User: How does this starting nanobody sit on its target, a toxin from an unclassified Sphingomonas?

Target: MSLELKFAKRAEDDLQQIWRYSAIEWGVEQADAYITGMRARCMLLCDNPALGPERFYGRRALRRWPAGSHILYYRIEGRRVRVVRILHSAMDPRRHLS

Nanobody, numbered sequentially: QVQLVESGGGLVQPGGSLRLSCAASGFTLSLFDMGWFRQDPGKEREFVAALKDLRGKPAYADSVKGRFTISRDNAKNTLYLQMNNPKPEDTAVYYCARSFFFSDTFTEENVNYWGQGTQVTVSS

This is the structural model for those sequences.
Amino acid sequence: MSLELKFAKRAEDDLQQIWRYSAIEWGVEQADAYITGMRARCMLLCDNPALGPERFYGRRALRRWPAGSHILYYRIEGRRVRVVRILHSAMDPRRHLS
Amino acid sequence: QVQLVESGGGLVQPGGSLRLSCAASGFTLSLFDMGWFRQDPGKEREFVAALKDLRGKPAYADSVKGRFTISRDNAKNTLYLQMNNPKPEDTAVYYCARSFFFSDTFTEENVNYWGQGTQVTVSS
């Protein structure tokens, strides 16, 4: 049974920024395609939540899962996958996950 | 080019019914959170209903639960709002809306495309 998907407020803000940046740089059609690709990667996590390896960022344990040029940082919360941040793969997660 | 075109508004009597349609073009409607907002002149827009998250889960404002039903037809790329037993307080311009993502929330801040709106008037 697939888990539910939840986004923390910060992760929703990350998605807004990703769409807006992509639309400015490559146009709306490409921004939409990028977001729907992320949707597909999120569906994989809901079906197989342990796919992303777990890492510690200070005392926080988060799993990571690549989606295009970004990484989904998430945890498993019972019947839910909760995405806490979506950061570009070049960003240092320790600076952005506190 | 993304477009949302609402239709089906008009005058309806209390206790009657009306179905609003939102024809979408330029994107696949089922891949994004979609919903309806409404607005009286001089007031803020208010949430009415949405199909949201990865599975198109319906959600409703408390004021319309049990009376309105949101649905879609993927073959026609069209969103619907079935309005049963409307009340005078349901009088408003109804807007179709698309979010730029697919979470279990659907808020005005997350909408990146709006239709032009369709007027619904419930006679008193």

Advisor: Its CDR3 loop lies across the toxin's helices and neighbouring strand, with Phe102 in a largely hydrophobic pocket and Arg98 salt-bridged to target Asp32. CDR1 and CDR2 meet the helix bearing target Thr36 and Arg39. All structures and effects here come from comparing computed models, not from measurement.

User: Take the nanobody's phenylalanine 32 to isoleucine, phenylalanine 100 to tryptophan, aspartate 104 to glutamate and glutamate 109 to leucine. The originals touch, respectively, target Asp32 and Thr36; Leu15, Gln16 and Trp19; Lys6; and Gln16.

Advisor: The modelled interface deteriorates sharply. The mutant has no reliable placement, so contacts cannot identify the cause.

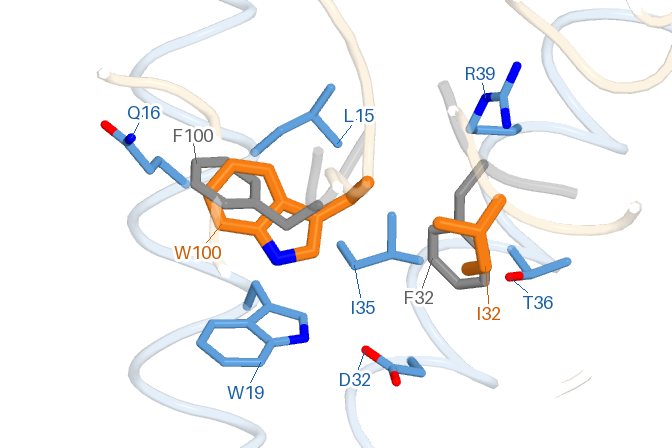
Phenylalanine 100 to tryptophan and phenylalanine 32 to isoleucine near Trp19 and Thr36, with old side chains gray, new ones orange and target residues blue. In every panel, a dashed line is a polar contact in that particular model; a bond that most other predictions lack is treated as absent in the text.

User: What about leucine 54 to isoleucine, arginine 98 to tyrosine, phenylalanine 100 to proline and phenylalanine 101 to tryptophan? Leu54 meets target Leu5, Arg39 and Met43, Arg98 makes its salt bridge, and both rings touch target Leu15 and Gln16.

Advisor: Predicted binding is far weaker, and the position is uncertain. Tyrosine cannot keep the salt bridge, and proline may distort CDR3.

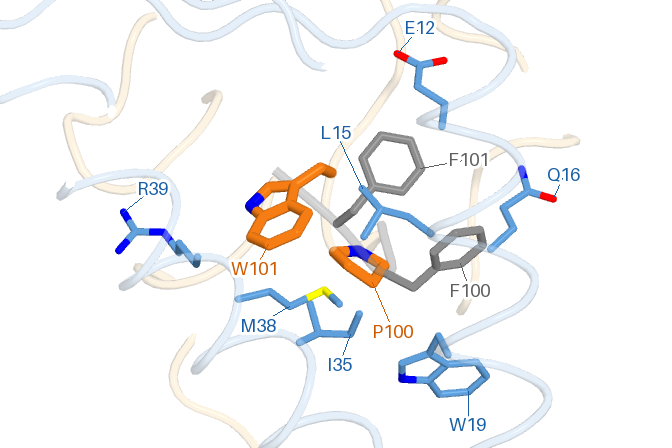
Phenylalanine 101 to tryptophan and phenylalanine 100 to proline near target Leu15, overlaid on the earlier pose.

User: And serine 30 to arginine, leucine 31 to glutamate, arginine 55 to histidine and phenylalanine 102 to isoleucine? Ser30 grazes target Arg39, Leu31 touches Thr36, and Arg55 brushes Leu3. Phe102 sits among target Leu5, Phe7, Ile35, Met38, Arg39 and Cys42.

Advisor: This mutant is predicted to bind more weakly. Glu31 gains a backbone hydrogen bond with target Arg39, but Ile102 touches only that arginine, probably underfilling the pocket.

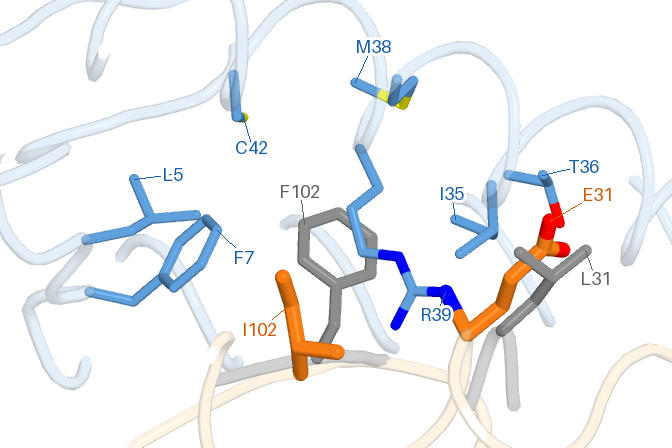
Phenylalanine 102 to isoleucine and leucine 31 to glutamate near target Phe7 and Arg39.

User: How about serine 30 to valine and asparagine 110 to glutamine? The serine skims target Arg39, the asparagine Glu12 and Gln16.

Advisor: The modelled interface is essentially unchanged. Both replacements stay peripheral, which may explain it. The starting design remains the incumbent.

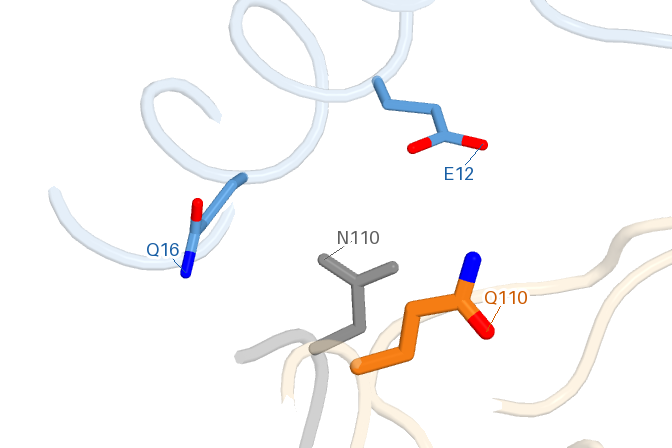
Asparagine 110 to glutamine beside target Glu12 and Gln16.

User: Suppose phenylalanine 101 to glutamine, beside target Glu12, Leu15 and Gln16, joins phenylalanine 102 to lysine in the pocket?

Advisor: The interface deteriorates greatly, with no trustworthy arrangement predicted. Burying lysine's charge among hydrophobic residues is a likely cost.

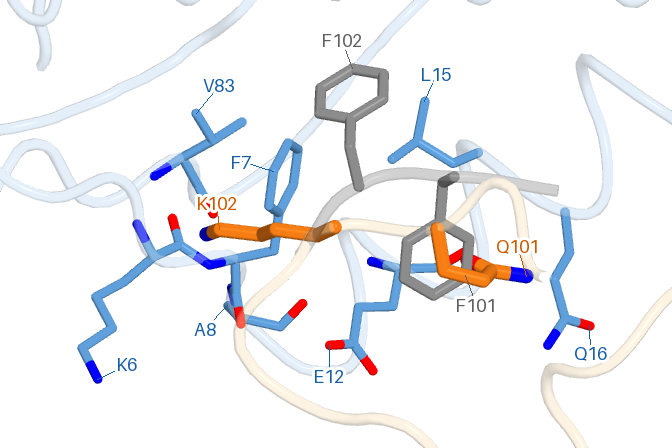
Phenylalanine 102 to lysine and phenylalanine 101 to glutamine near target Phe7 and Leu15, overlaid on the earlier pose.

User: Consider serine 30 to glutamate, lysine 52 to threonine, leucine 54 to isoleucine and phenylalanine 101 to glycine. Lys52 has no lasting partner, while the others neighbour target Arg39, Leu5 and Leu15, respectively.

Advisor: The modelled interface improves, making this the incumbent. Ile54 adds target Cys42, Leu31 reaches Arg39, and Phe102 gains Leu15, although Gly101 itself only grazes Ile35. Removing the ring may let its neighbour settle deeper, but no mutation is isolated.

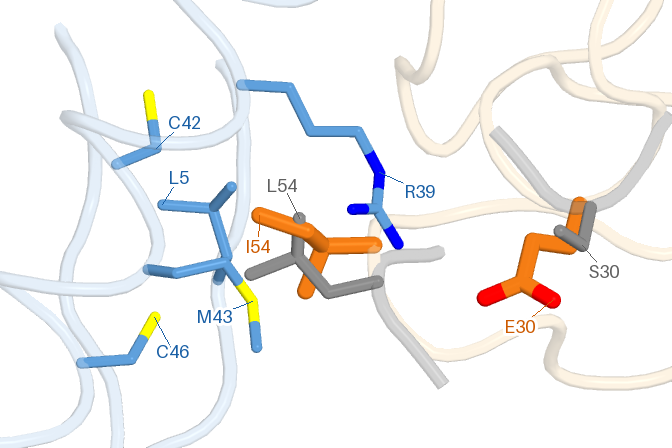
Leucine 54 to isoleucine and serine 30 to glutamate near target Arg39 and Cys42.

User: From there, what of phenylalanine 32 to isoleucine, isoleucine 54 to glutamate, arginine 55 to tryptophan and phenylalanine 100 to tyrosine? They currently contact target Thr36, Met43, the Leu3 backbone and Trp19, respectively.

Advisor: Much weaker binding is predicted, without a dependable pose. Glutamate plausibly suits Ile54's greasy patch poorly.

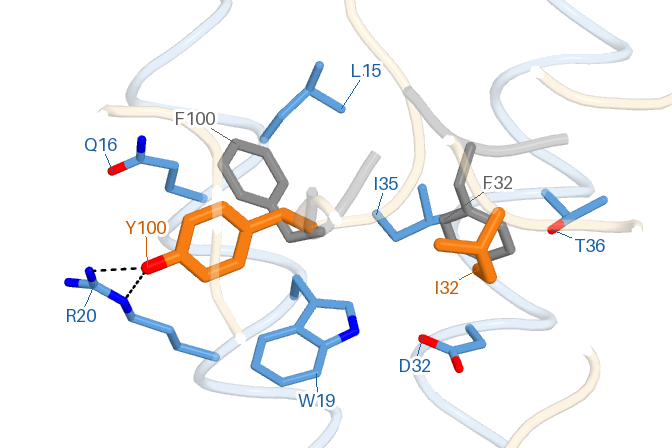
Phenylalanine 100 to tyrosine and phenylalanine 32 to isoleucine near target Trp19 and Thr36.

User: And leucine 31 to glutamate, against target Thr36 and Arg39, with phenylalanine 102 to threonine in the pocket?

Advisor: The modelled interface deteriorates badly, leaving the docking unclear. Threonine is probably too small and polar to replace the ring.

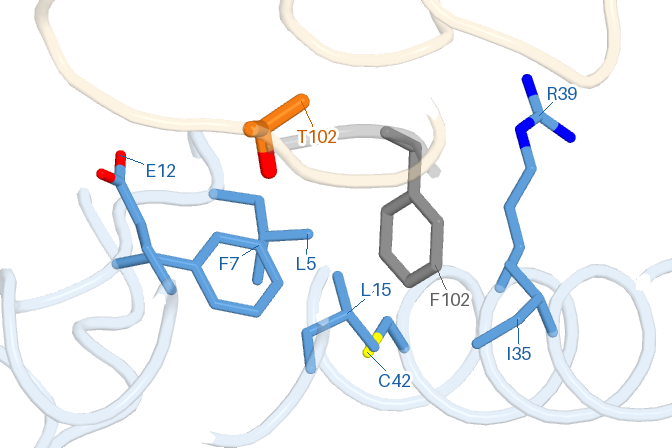
Phenylalanine 102 to threonine near target Phe7 and Ile35, overlaid on the earlier pose.

User: What about isoleucine 54 to leucine, by target Leu5 and Met43, with arginine 55 to aspartate, where arginine hydrogen-bonds to the target's Leu3 backbone?

Advisor: The mutant is predicted to bind far more weakly and has no clear placement. The starting design accommodates leucine, so suspicion falls on aspartate, which cannot donate that bond and brings negative charge near target Glu4.

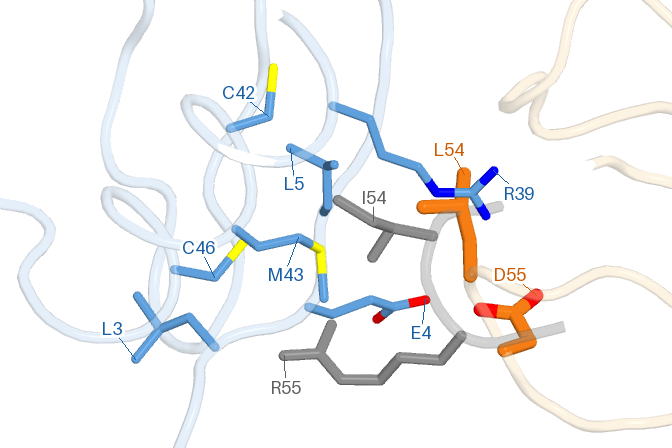
Isoleucine 54 to leucine and arginine 55 to aspartate near target Leu3, Glu4 and Leu5.

User: Take phenylalanine 100 to tyrosine, phenylalanine 102 to glycine, glutamate 109 to glutamine and asparagine 112 to glutamine. Phe100 and Asn112 touch target Trp19, Phe102 fills the pocket, and Glu109 bonds with target Gln16.

Advisor: A steep deterioration follows, with no convincing complex modelled. Glycine would leave the pocket empty, which is a plausible cause.

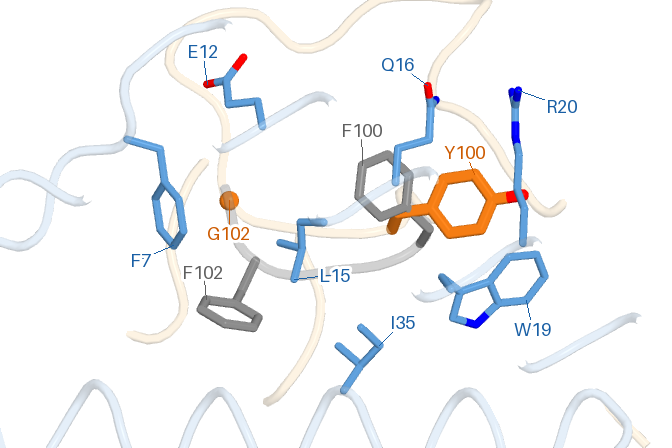
Phenylalanine 102 to glycine and phenylalanine 100 to tyrosine near target Phe7 and Trp19, overlaid on the earlier pose.

User: How about phenylalanine 27 to tyrosine, phenylalanine 100 to arginine, phenylalanine 102 to tyrosine and serine 103 to arginine? In order, the originals graze target Asp32, touch Trp19, occupy the pocket, and meet Phe7 and Glu12.

Advisor: Predicted binding weakens greatly, and the pose is unresolved. The pocket may dislike even an added hydroxyl, but the other mutations cloud that reading.

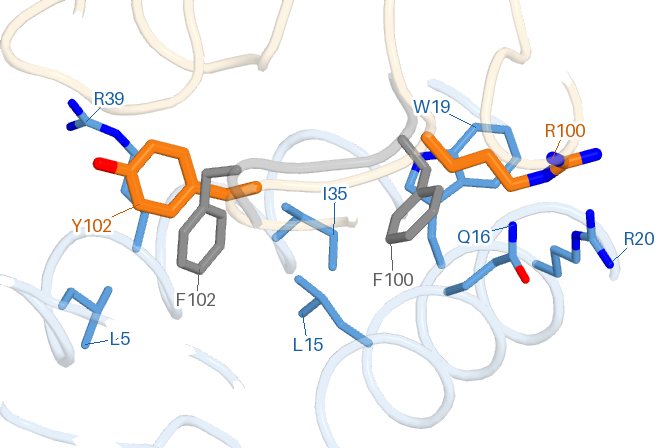
Phenylalanine 102 to tyrosine and phenylalanine 100 to arginine near target Leu15 and Trp19, overlaid on the earlier pose.

User: And glutamate 30 to aspartate, leucine 31 to tyrosine, serine 103 to asparagine and tyrosine 113 to histidine? These positions neighbour target Arg39, Thr36, Phe7 and Trp19, respectively.

Advisor: The modelled interface deteriorates severely. No credible pose emerges, so the contacts offer no explanation.

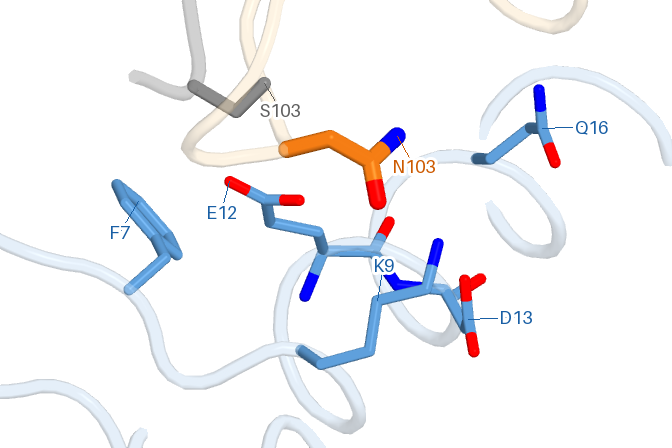
Serine 103 to asparagine near target Phe7 and Glu12, overlaid on the earlier pose.

User: What of phenylalanine 32 to proline, isoleucine 54 to arginine, arginine 55 to glutamate and phenylalanine 100 to glutamine? Their partners include target Thr36, Met43, Leu3 and Trp19, in turn.

Advisor: Far weaker binding is expected, with the orientation in doubt. Trading hydrophobic contacts for polar side chains may contribute.

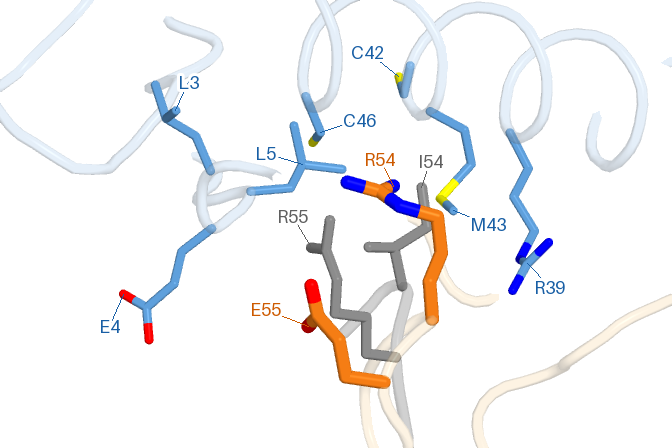
Isoleucine 54 to arginine and arginine 55 to glutamate near target Glu4 and Met43, overlaid on the earlier pose.

User: Consider phenylalanine 32 to arginine, against target Asp32 and Thr36, with arginine 55 to leucine, by the target's Leu3 backbone.

Advisor: The modelled interface deteriorates. Arg32 salt-bridges target Asp32 and hydrogen-bonds to Thr36, but Leu55 has no lasting partner and Leu31 leaves Thr36. The new bonds apparently cannot cover the losses.

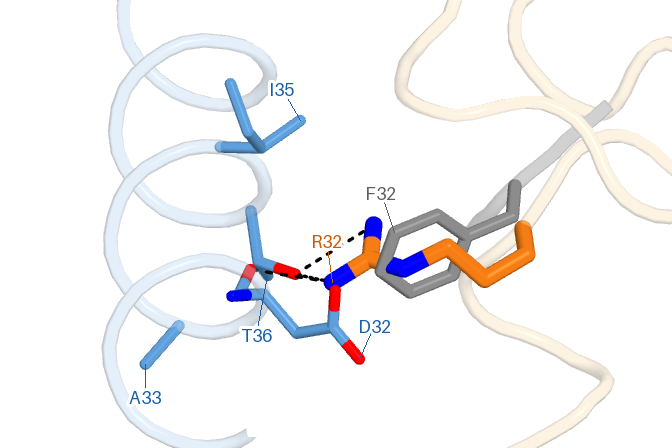
Phenylalanine 32 to arginine beside target Asp32 and Thr36.

User: And phenylalanine 100 to methionine with threonine 105 to isoleucine? The ring touches target Leu15, Gln16 and Trp19, and the threonine hydrogen-bonds to Glu12.

Advisor: This mutant is predicted to bind much more tightly and becomes the incumbent. Met100 lies along target Gln16, Trp19 and Arg20, while Ile105 covers Phe7 and Glu12. Asp104 gains a hydrogen bond to the target's Phe7 backbone, and Asn110 gains one to Glu12. A flexible chain and added hydrophobic cover may seat CDR3 better, though the credit cannot be split.

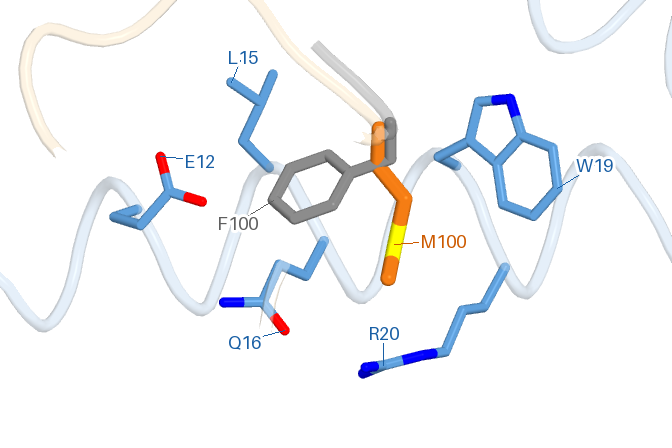
Phenylalanine 100 to methionine beside target Gln16, Trp19 and Arg20.

User: What about arginine 55 to histidine, serine 103 to methionine, glutamate 109 to glutamine and tyrosine 113 to leucine? The originals respectively bond with target Leu3, bond with Glu12, salt-bridge Lys9, and brush Trp19 and Val28.

Advisor: The modelled interface deteriorates markedly. Met103 touches target Glu12 and Gln16, but all those bonds vanish and CDR1 loses contact with Thr36. Together these losses probably explain the drop.

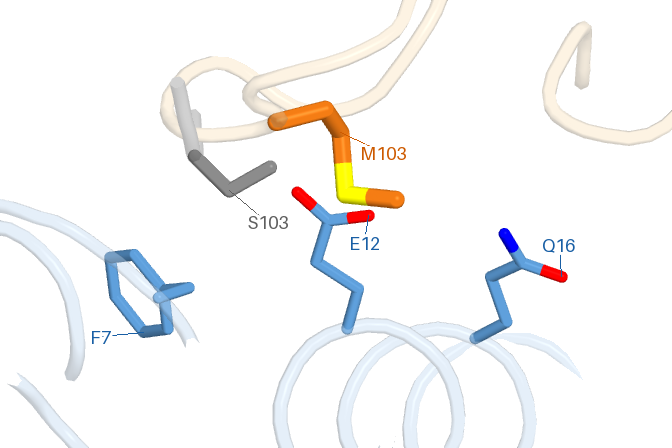
Serine 103 to methionine near target Phe7, Glu12 and Gln16.

User: And serine 103 to arginine, isoleucine 105 to serine, asparagine 110 to tyrosine and tyrosine 113 to phenylalanine? Ser103 and Ile105 meet target Phe7 and Glu12, Asn110 bonds with Glu12, and Tyr113 skims Trp19.

Advisor: Predicted binding is weaker. Tyr110 hydrogen-bonds to target Lys9 and Asp13, and Phe113 rests against Trp19 and Val28. However, Arg103 and Ser105 both leave target Phe7, and Asp104 loses its bond there, which likely outweighs the gains.

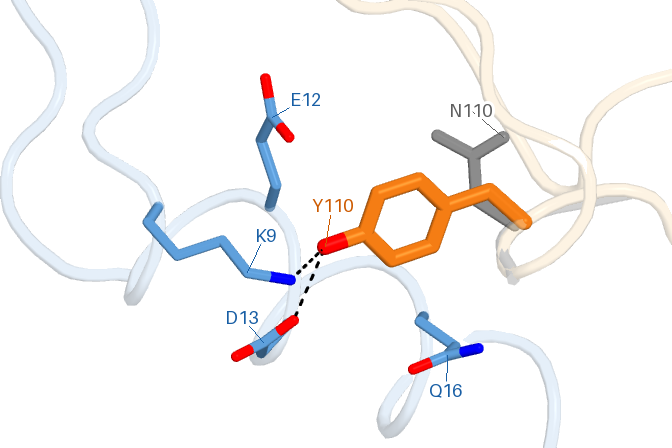
Asparagine 110 to tyrosine near target Lys9, Glu12 and Asp13.

User: Which design comes out best, and what does this target want?

Advisor: The best carries Glu30, Thr52, Ile54, Met100, Gly101 and Ile105. It is confidently modelled and predicted to bind far more tightly than the start.

Its sequence: QVQLVESGGGLVQPGGSLRLSCAASGFTLELFDMGWFRQDPGKEREFVAALTDIRGKPAYADSVKGRFTISRDNAKNTLYLQMNNPKPEDTAVYYCARSMGFSDIFTEENVNYWGQGTQVTVSS

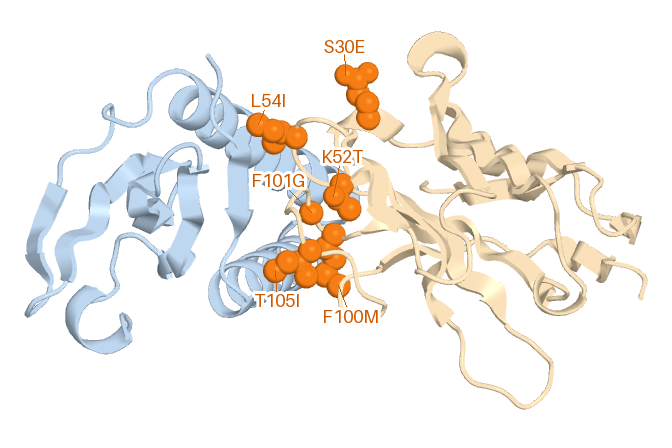
The final complex, with the target pale blue, the binder pale orange and changed side chains as orange spheres.

The predictions favor Phe102 in the hydrophobic pocket, since every mutant replacing it fares worse. Around it they favor nonpolar side chains: Leu31 and Phe32 by target Thr36, Ile54 by Leu5 and Met43, flexible Met100 along Trp19, and Ile105 over Phe7. Position 101 needs no ring.

They also favor keeping the polar links: Arg55 to the target's Leu3 backbone, Arg98 to Asp32, Ser103 and Asn110 to Glu12, Asp104 to the Phe7 backbone, and Glu109 to Lys9. They disfavor shrinking or charging position 102, acids at 55, larger residues at 103, and trading hydrophobic contacts for peripheral hydrogen bonds. Because the mutations come in groups, each preference remains an inference.